The starting design is a helical minibinder of 77 residues, set against a DUF3795 domain-containing protein from a Deltaproteobacteria bacterium.

Target sequence: MIKLACCGDDCNFCPRYDATLNQDKQKLKEIAVLWQKIGWRENIDPPETLACYGCETFNRPCEYKVRECCIEKNIDNCGKCESYPCDKIEKAYEITQINIERYKDLLSKEEYEVFVKAFFSKKDNLDRVNREFKNKKKN

Starting design: SNLLVIVLRPMVETGQIKRLKVSKYERLIAYSEIDIERMKNEEEPDLEEIQELKDFKKILEIQLEIREKEVAARENQ

The binder's first helix lies over target Tyr53 and Thr57, with its Leu3 nestled among target Thr20, Gln23, Lys25, Leu28, Glu48, Ala51 and Tyr53. A loop then passes target Glu56, Asn74 and Asp76, and the second helix runs back toward target Tyr17 and Gln23.

Every structure and binding effect described here is predicted by computation, not measured. Each candidate carries mutations in the binder and is compared with the baseline, the best design up to that point.

Q: Binder Leu4 rests on target Tyr53 and hydrogen-bonds to it through the backbone, while Ile6 leans on target Glu48. What do L4V and I6M do together?

A: They are predicted to impair binding severely. Val4 and Met6 keep the same partners, and binder Leu3 loses touch with target Glu48. So small a change in contacts does not explain so large a drop.

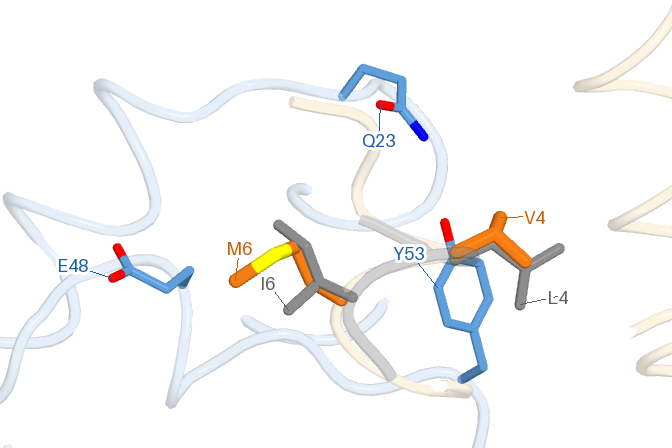
L4V and I6M beside target Gln23, Glu48 and Tyr53, with old side chains gray, new ones orange and target residues blue. In every panel, a dashed line is a polar contact in that particular model; the description keeps to bonds found in a majority of the models.

Q: Binder Ile6 touches target Glu48, and Gln16 hydrogen-bonds to the backbone of target Glu56 and Phe58. How does a candidate with I6T and Q16K fare?

A: Predicted binding is about the same, and the baseline stays. Neither new residue holds a steady contact, but the packing rearranges: binder Leu8 reaches target Tyr53, Ile17 reaches target Thr57, and Met11 moves to target Asn59. These gains may offset the losses.

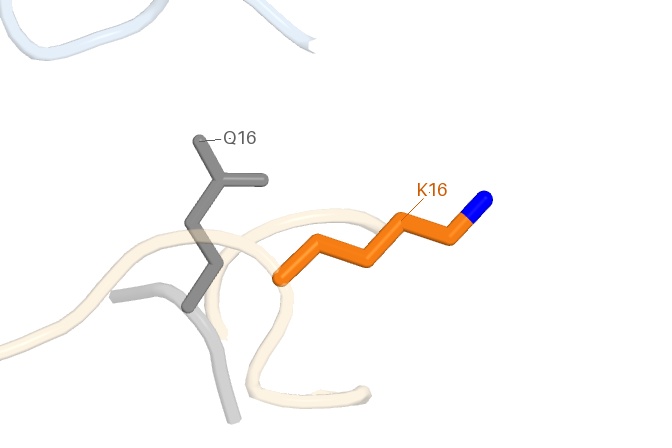
Q16K, with the old binder laid onto the new pose and no target residue drawn.

Q: Binder Met11 sits against target Thr57, and Leu28 against target Tyr53 and Thr57. What follows from M11Y with L28A?

A: By the model, this candidate is far less likely to bind, and no reliable placement emerges. A rigid ring replaces flexible methionine while alanine removes most of a leucine, so either mutation could spoil the fit around target Thr57.

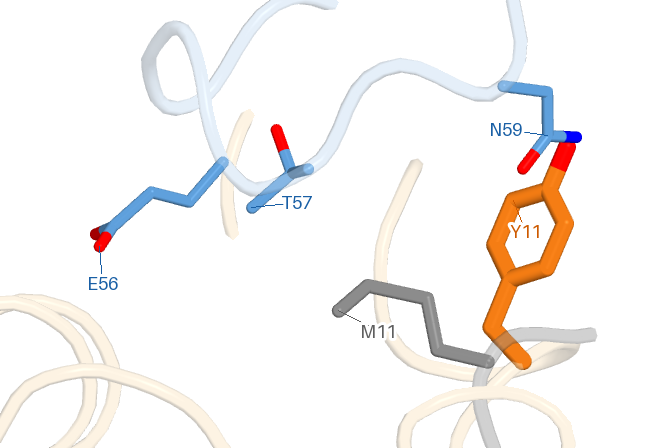
M11Y laid onto the baseline pose, near target Glu56, Thr57 and Asn59.

Q: In the binder's loop, Gln16 bonds to the backbone of target Glu56 and Phe58, and Leu20 lies against target Glu56. What about Q16L and L20K?

A: The pair is predicted to destabilize the complex greatly. The binder adopts a different pose, with neither new residue steadily engaged. Leucine's side chain cannot make glutamine's hydrogen bonds, and lysine is a poor substitute for nonpolar packing, so the loop may lose its hold.

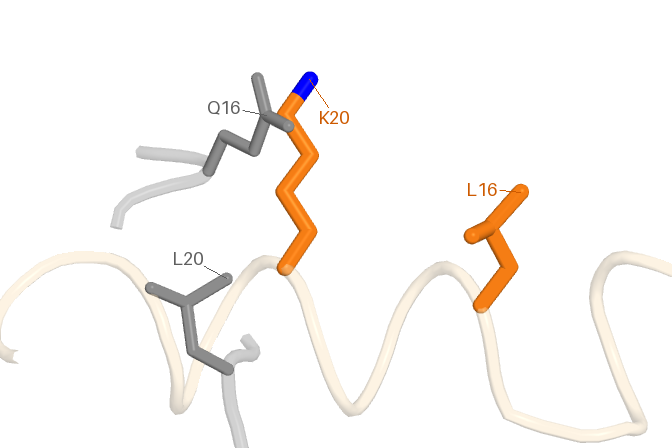
Q16L and L20K, with the old binder laid onto the new pose and no target residue drawn.

Q: Binder Leu28 covers target Tyr53 and Thr57, whereas Arg38 only grazes target Leu21, Asn22 and Gln23. What is the effect of L28A with R38N?

A: A much weaker binder is expected, and the model cannot place it with confidence. Both candidates containing L28A behave this way, which suggests that position 28 needs nonpolar bulk, although the mutation is never tested alone.

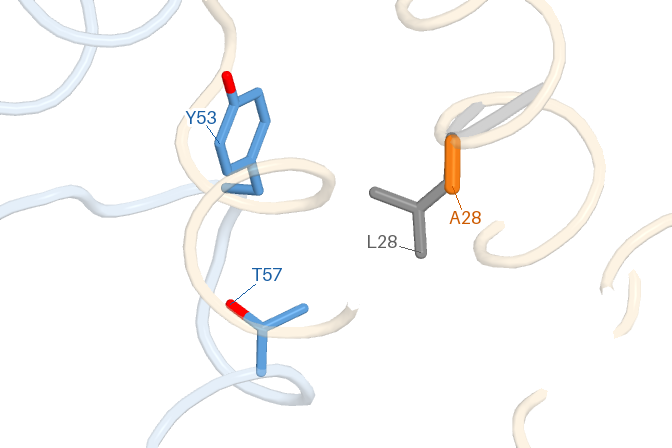
L28A laid onto the baseline pose, near target Tyr53 and Thr57.

Q: Binder Ser1 makes a backbone hydrogen bond to target Lys25. Lys21 forms salt bridges with target Glu56 and Asp76 and touches target Asn74 and Ile75. How do S1D and K21Y play out?

A: They are predicted to weaken binding sharply. The pose shifts, neither new residue finds a steady partner, and binder Leu3 and Val7 lose some packing. Tyrosine's ring may be too bulky here, though the new charge at position 1 could also contribute.

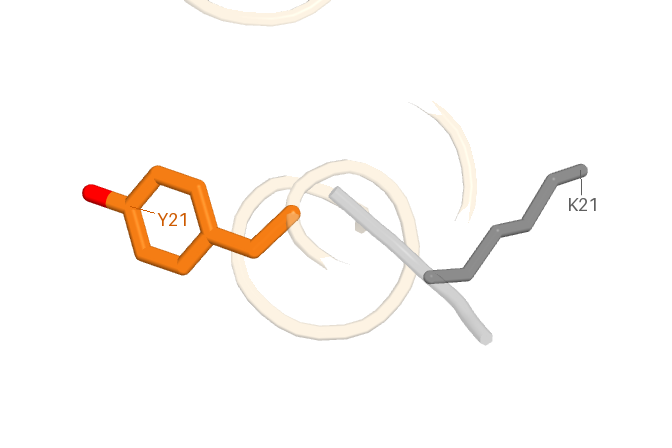
K21Y, with the old binder laid onto the new pose and no target residue drawn.

Q: Binder Lys21 pairs with target Glu56 and Asp76 and lies along target Asn74 and Ile75. What does K21A do by itself?

A: It is predicted to improve binding, and this candidate becomes the baseline. Ala21 touches only target Asn74. Binder Val22 now also meets that residue, Val7 reaches target Thr57 and Arg38 reaches target Gln23, while Leu28 leaves target Tyr53. A small side chain probably lets the binder settle more snugly, and exposed salt bridges often contribute little because water competes for the charges.

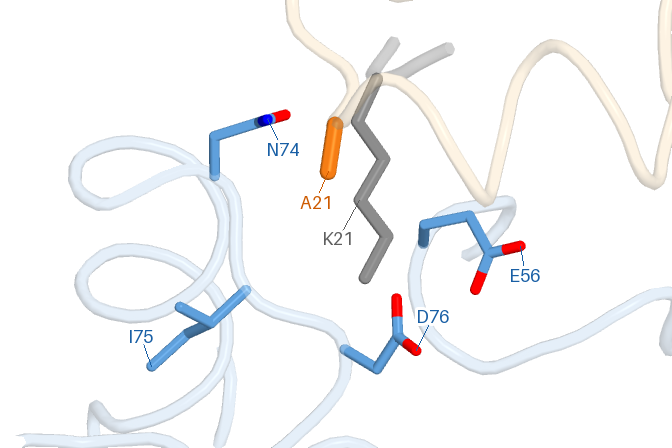
K21A near target Glu56, Asn74, Ile75 and Asp76.

Q: Binder Asn2 brushes target Gln23, and Met11 rests on target Thr57. What happens with N2D and M11R?

A: The model rates this candidate as much less likely to bind and finds no dependable pose. Arginine brings charge to a packing position, and the earlier tyrosine candidate also lost its pose, so methionine may fit best. Both came with a second mutation, leaving the cause uncertain.

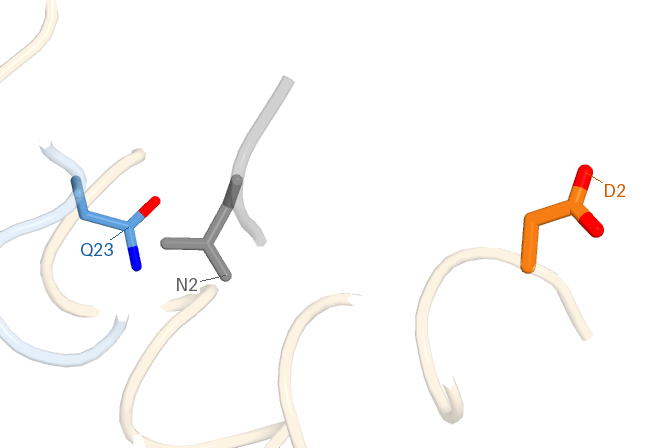
N2D laid onto the baseline pose, near target Gln23.

Q: Binder Arg19 just reaches target Ile71, and Lys24 now lies against target Glu56 in a salt bridge. What comes of R19K with K24S?

A: This candidate is expected to be a stronger binder, so both mutations join K21A in the baseline. Lys19 remains marginal. Ser24 hydrogen-bonds to target Glu56, binder Arg27 takes up the salt bridge, and binder Tyr31 gains packing on target Tyr17. The short serine plausibly makes room for the arginine, though its share of the gain is not isolated.

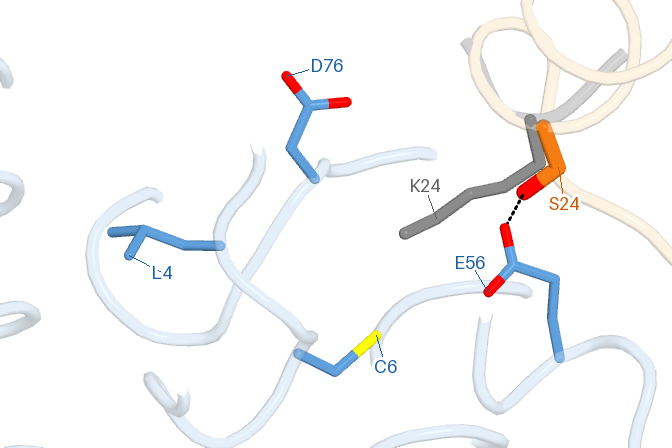
K24S near target Leu4, Cys6, Glu56 and Asp76.

Q: Binder Ile6 contacts target Glu48, and Leu28 contacts target Thr57. How does the baseline respond to I6R and L28T?

A: The mutations are predicted to weaken binding. Arg6 lies against target Glu48 without forming a salt bridge, and Thr28 has no steady contact. As with alanine, a shorter residue at position 28 may leave a gap, though the arginine could share the blame.

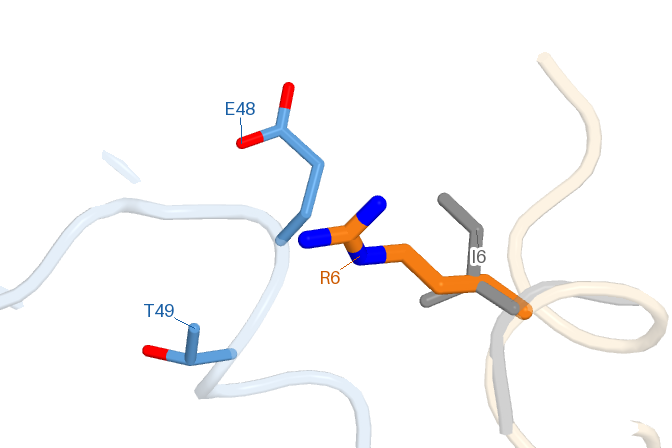
I6R near target Glu48 and Thr49.

Q: Binder Ser1 bonds through its backbone to target Lys25, and Ala21 touches target Asn74. What do S1Q and A21T bring?

A: The prediction hardly moves, and neither is kept. Gln1 retains the backbone bond, while Thr21 touches target Ile71 as well as Asn74. Binder Ile6 and Tyr31 lose a little packing. Position 21 seems able to hold a small branched residue.

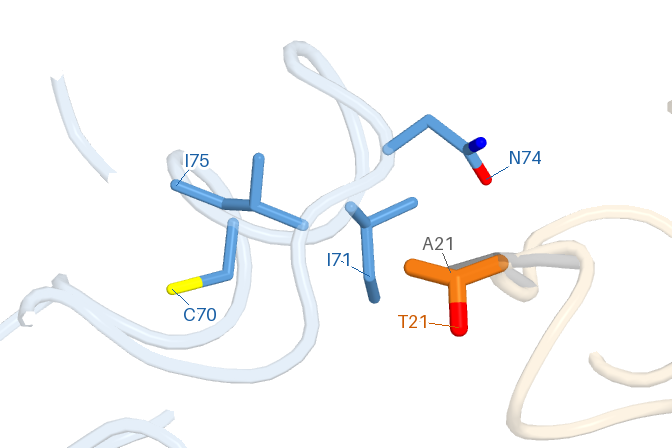
A21T near target Cys70, Ile71, Asn74 and Ile75.

Q: Binder Gln16 hydrogen-bonds to the backbone of target Glu56 and Phe58. What is the result of Q16M alone?

A: Binding is predicted to be essentially unchanged, so glutamine stays. Met16 gives up those bonds and rests on target Asn59, which may compensate. The bonds appear dispensable, casting more suspicion on L20K in the earlier loop candidate.

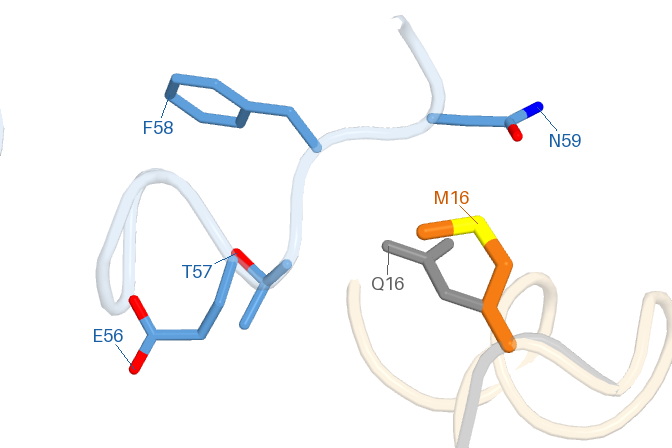
Q16M near target Glu56, Thr57, Phe58 and Asn59.

Q: On the binder's third helix, Arg67 now hydrogen-bonds to the backbone of target Ile71 and Glu72. What does R67Q do?

A: This single mutation is predicted to destabilize the complex. Gln67 only skims target Asn74, binder Val22 loses its packing there, and binder Arg74 loses its bond to the backbone of target Glu72. Arginine's reach and positive charge likely suit the exposed carbonyl oxygens at the end of this target helix.

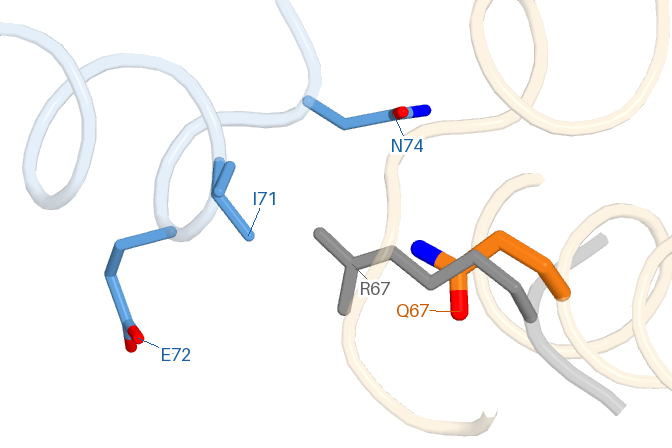
R67Q near target Ile71, Glu72 and Asn74.

Q: Binder Ile6 lies on target Glu48, and Arg67 bonds to the backbone of target Ile71 and Glu72. What if I6R is combined with R67E?

A: The combination is predicted to impair binding heavily, leaving no trustworthy pose. An earlier candidate stayed docked with I6R, so R67E is the likelier cause: glutamate cannot donate hydrogen bonds to carbonyls and may be repelled by target Glu72.

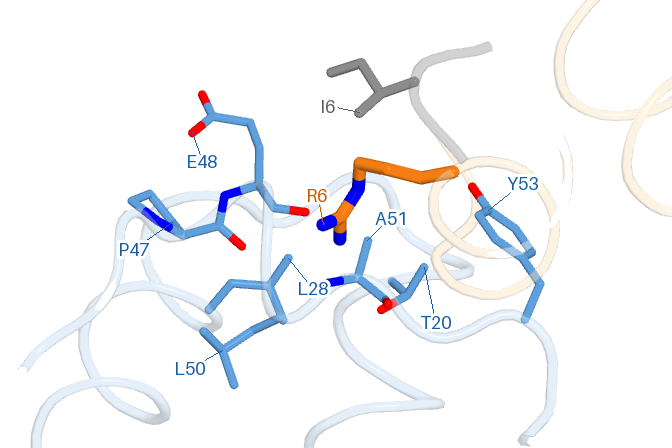
I6R laid onto the baseline pose, with target residues including Pro47, Glu48, Ala51 and Tyr53.

Q: Binder Ser1 has a backbone hydrogen bond to target Lys25. How does S1N compare?

A: By the model, it is about as likely to bind as the baseline, which stands. Asn1 keeps the bond, as one would expect when the backbone makes it.

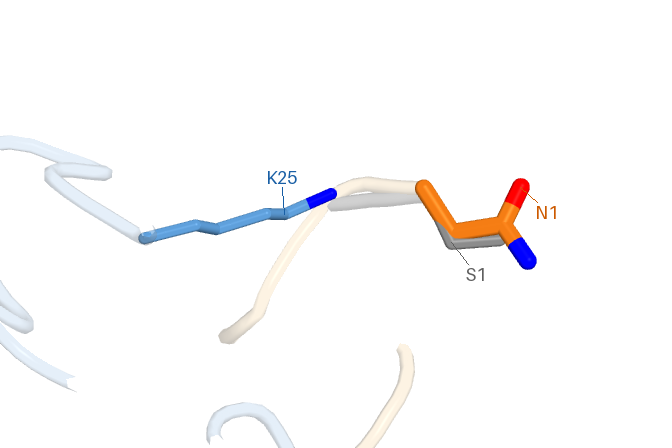
S1N beside target Lys25.

Q: Binder Leu4 packs against and bonds to target Tyr53, and Leu20 rests on target Glu56. Where do L4I and L20G lead?

A: The expected result is a weaker binder. Ile4 preserves its contacts, but Gly20 merely brushes target Ile71. Binder Gln16 and Ser24 lose their hydrogen bonds around target Glu56, suggesting that Leu20 braces the loop. Isoleucine may also matter, since it branches close to the backbone like the valine tried earlier.

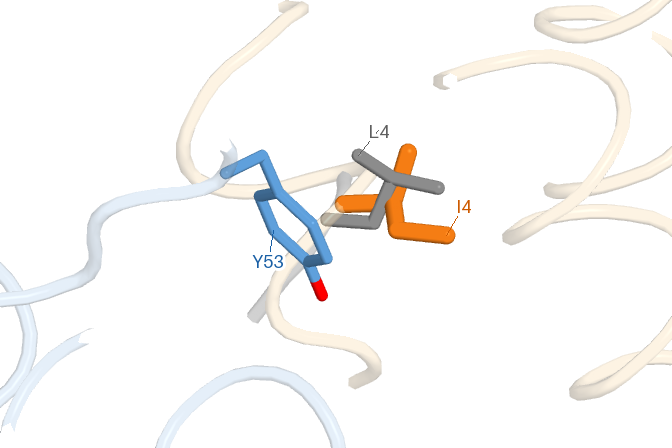
L4I beside target Tyr53.

Q: Binder Ser1 bonds to target Lys25, and Arg74 to the backbone of target Glu72. What do S1N and R74H do together?

A: Predicted binding stays roughly level, and the baseline is retained. Asn1 keeps its bond, while His74 has no steady partner. Since S1N alone made little difference, binder Arg74 appears less important than Arg67.

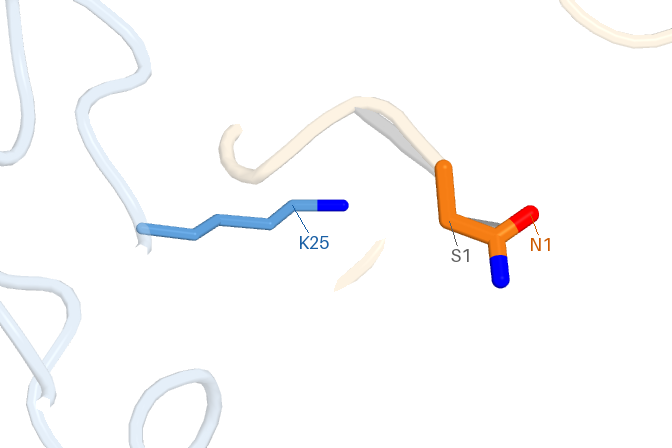
S1N next to target Lys25.

Q: Binder Ala72, on the third helix, has no steady contact with the target. What does A72K change?

A: No appreciable effect on binding is predicted, and the mutation is not kept. Lys72 also makes no lasting contact, probably because the position lies outside the interface.

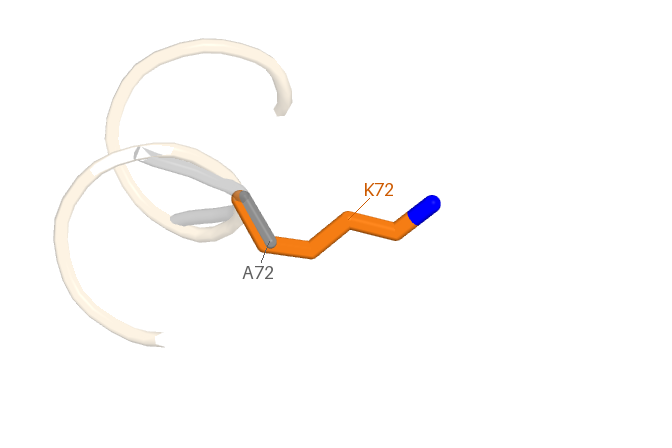
A72K, with no target residue near enough to draw.

The best design overall carries R19K, K21A and K24S. It has a confidently modelled interface and is expected to be a much stronger binder than the starting design.

Final design: SNLLVIVLRPMVETGQIKKLAVSSYERLIAYSEIDIERMKNEEEPDLEEIQELKDFKKILEIQLEIREKEVAARENQ

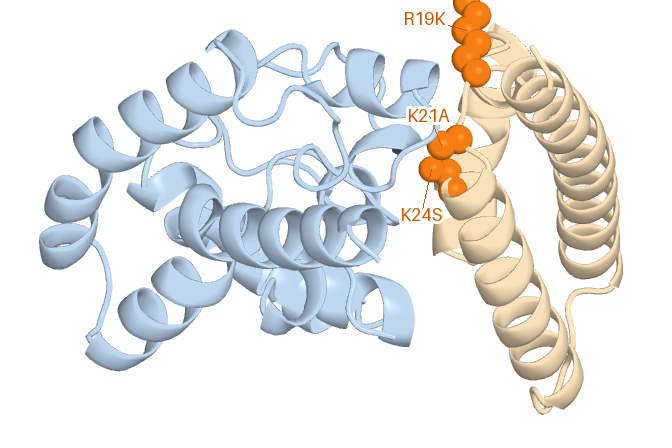
The final complex, with the target pale blue, the binder pale orange and side chains that differ from the start as orange spheres.

For this target, the predictions favor nonpolar packing over its Tyr53 and Thr57, supplied by binder Leu3, Leu4, Val7, Met11 and Leu28, with binder Leu20 against target Glu56. Binder Tyr31, Asp35 and Arg38 add hydrogen bonds to target Tyr17, Gln23 and Leu21 respectively, though the worth of those bonds is not tested separately.

Near target Glu56, Asn74 and Asp76, the model prefers compact side chains: alanine or threonine at binder position 21, and serine at 24 with Arg27 providing the salt bridge. Binder position 67 calls for arginine to reach the backbone of target Ile71 and Glu72. Binder positions 1, 16, 72 and 74 tolerate some variation.

The clearest thing to avoid is trading binder Arg67 for glutamine or glutamate. On the less certain evidence of paired mutations, the predictions also discourage shrinking binder Leu28, replacing Leu4, Met11 or Leu20, and putting a bulky ring at position 21.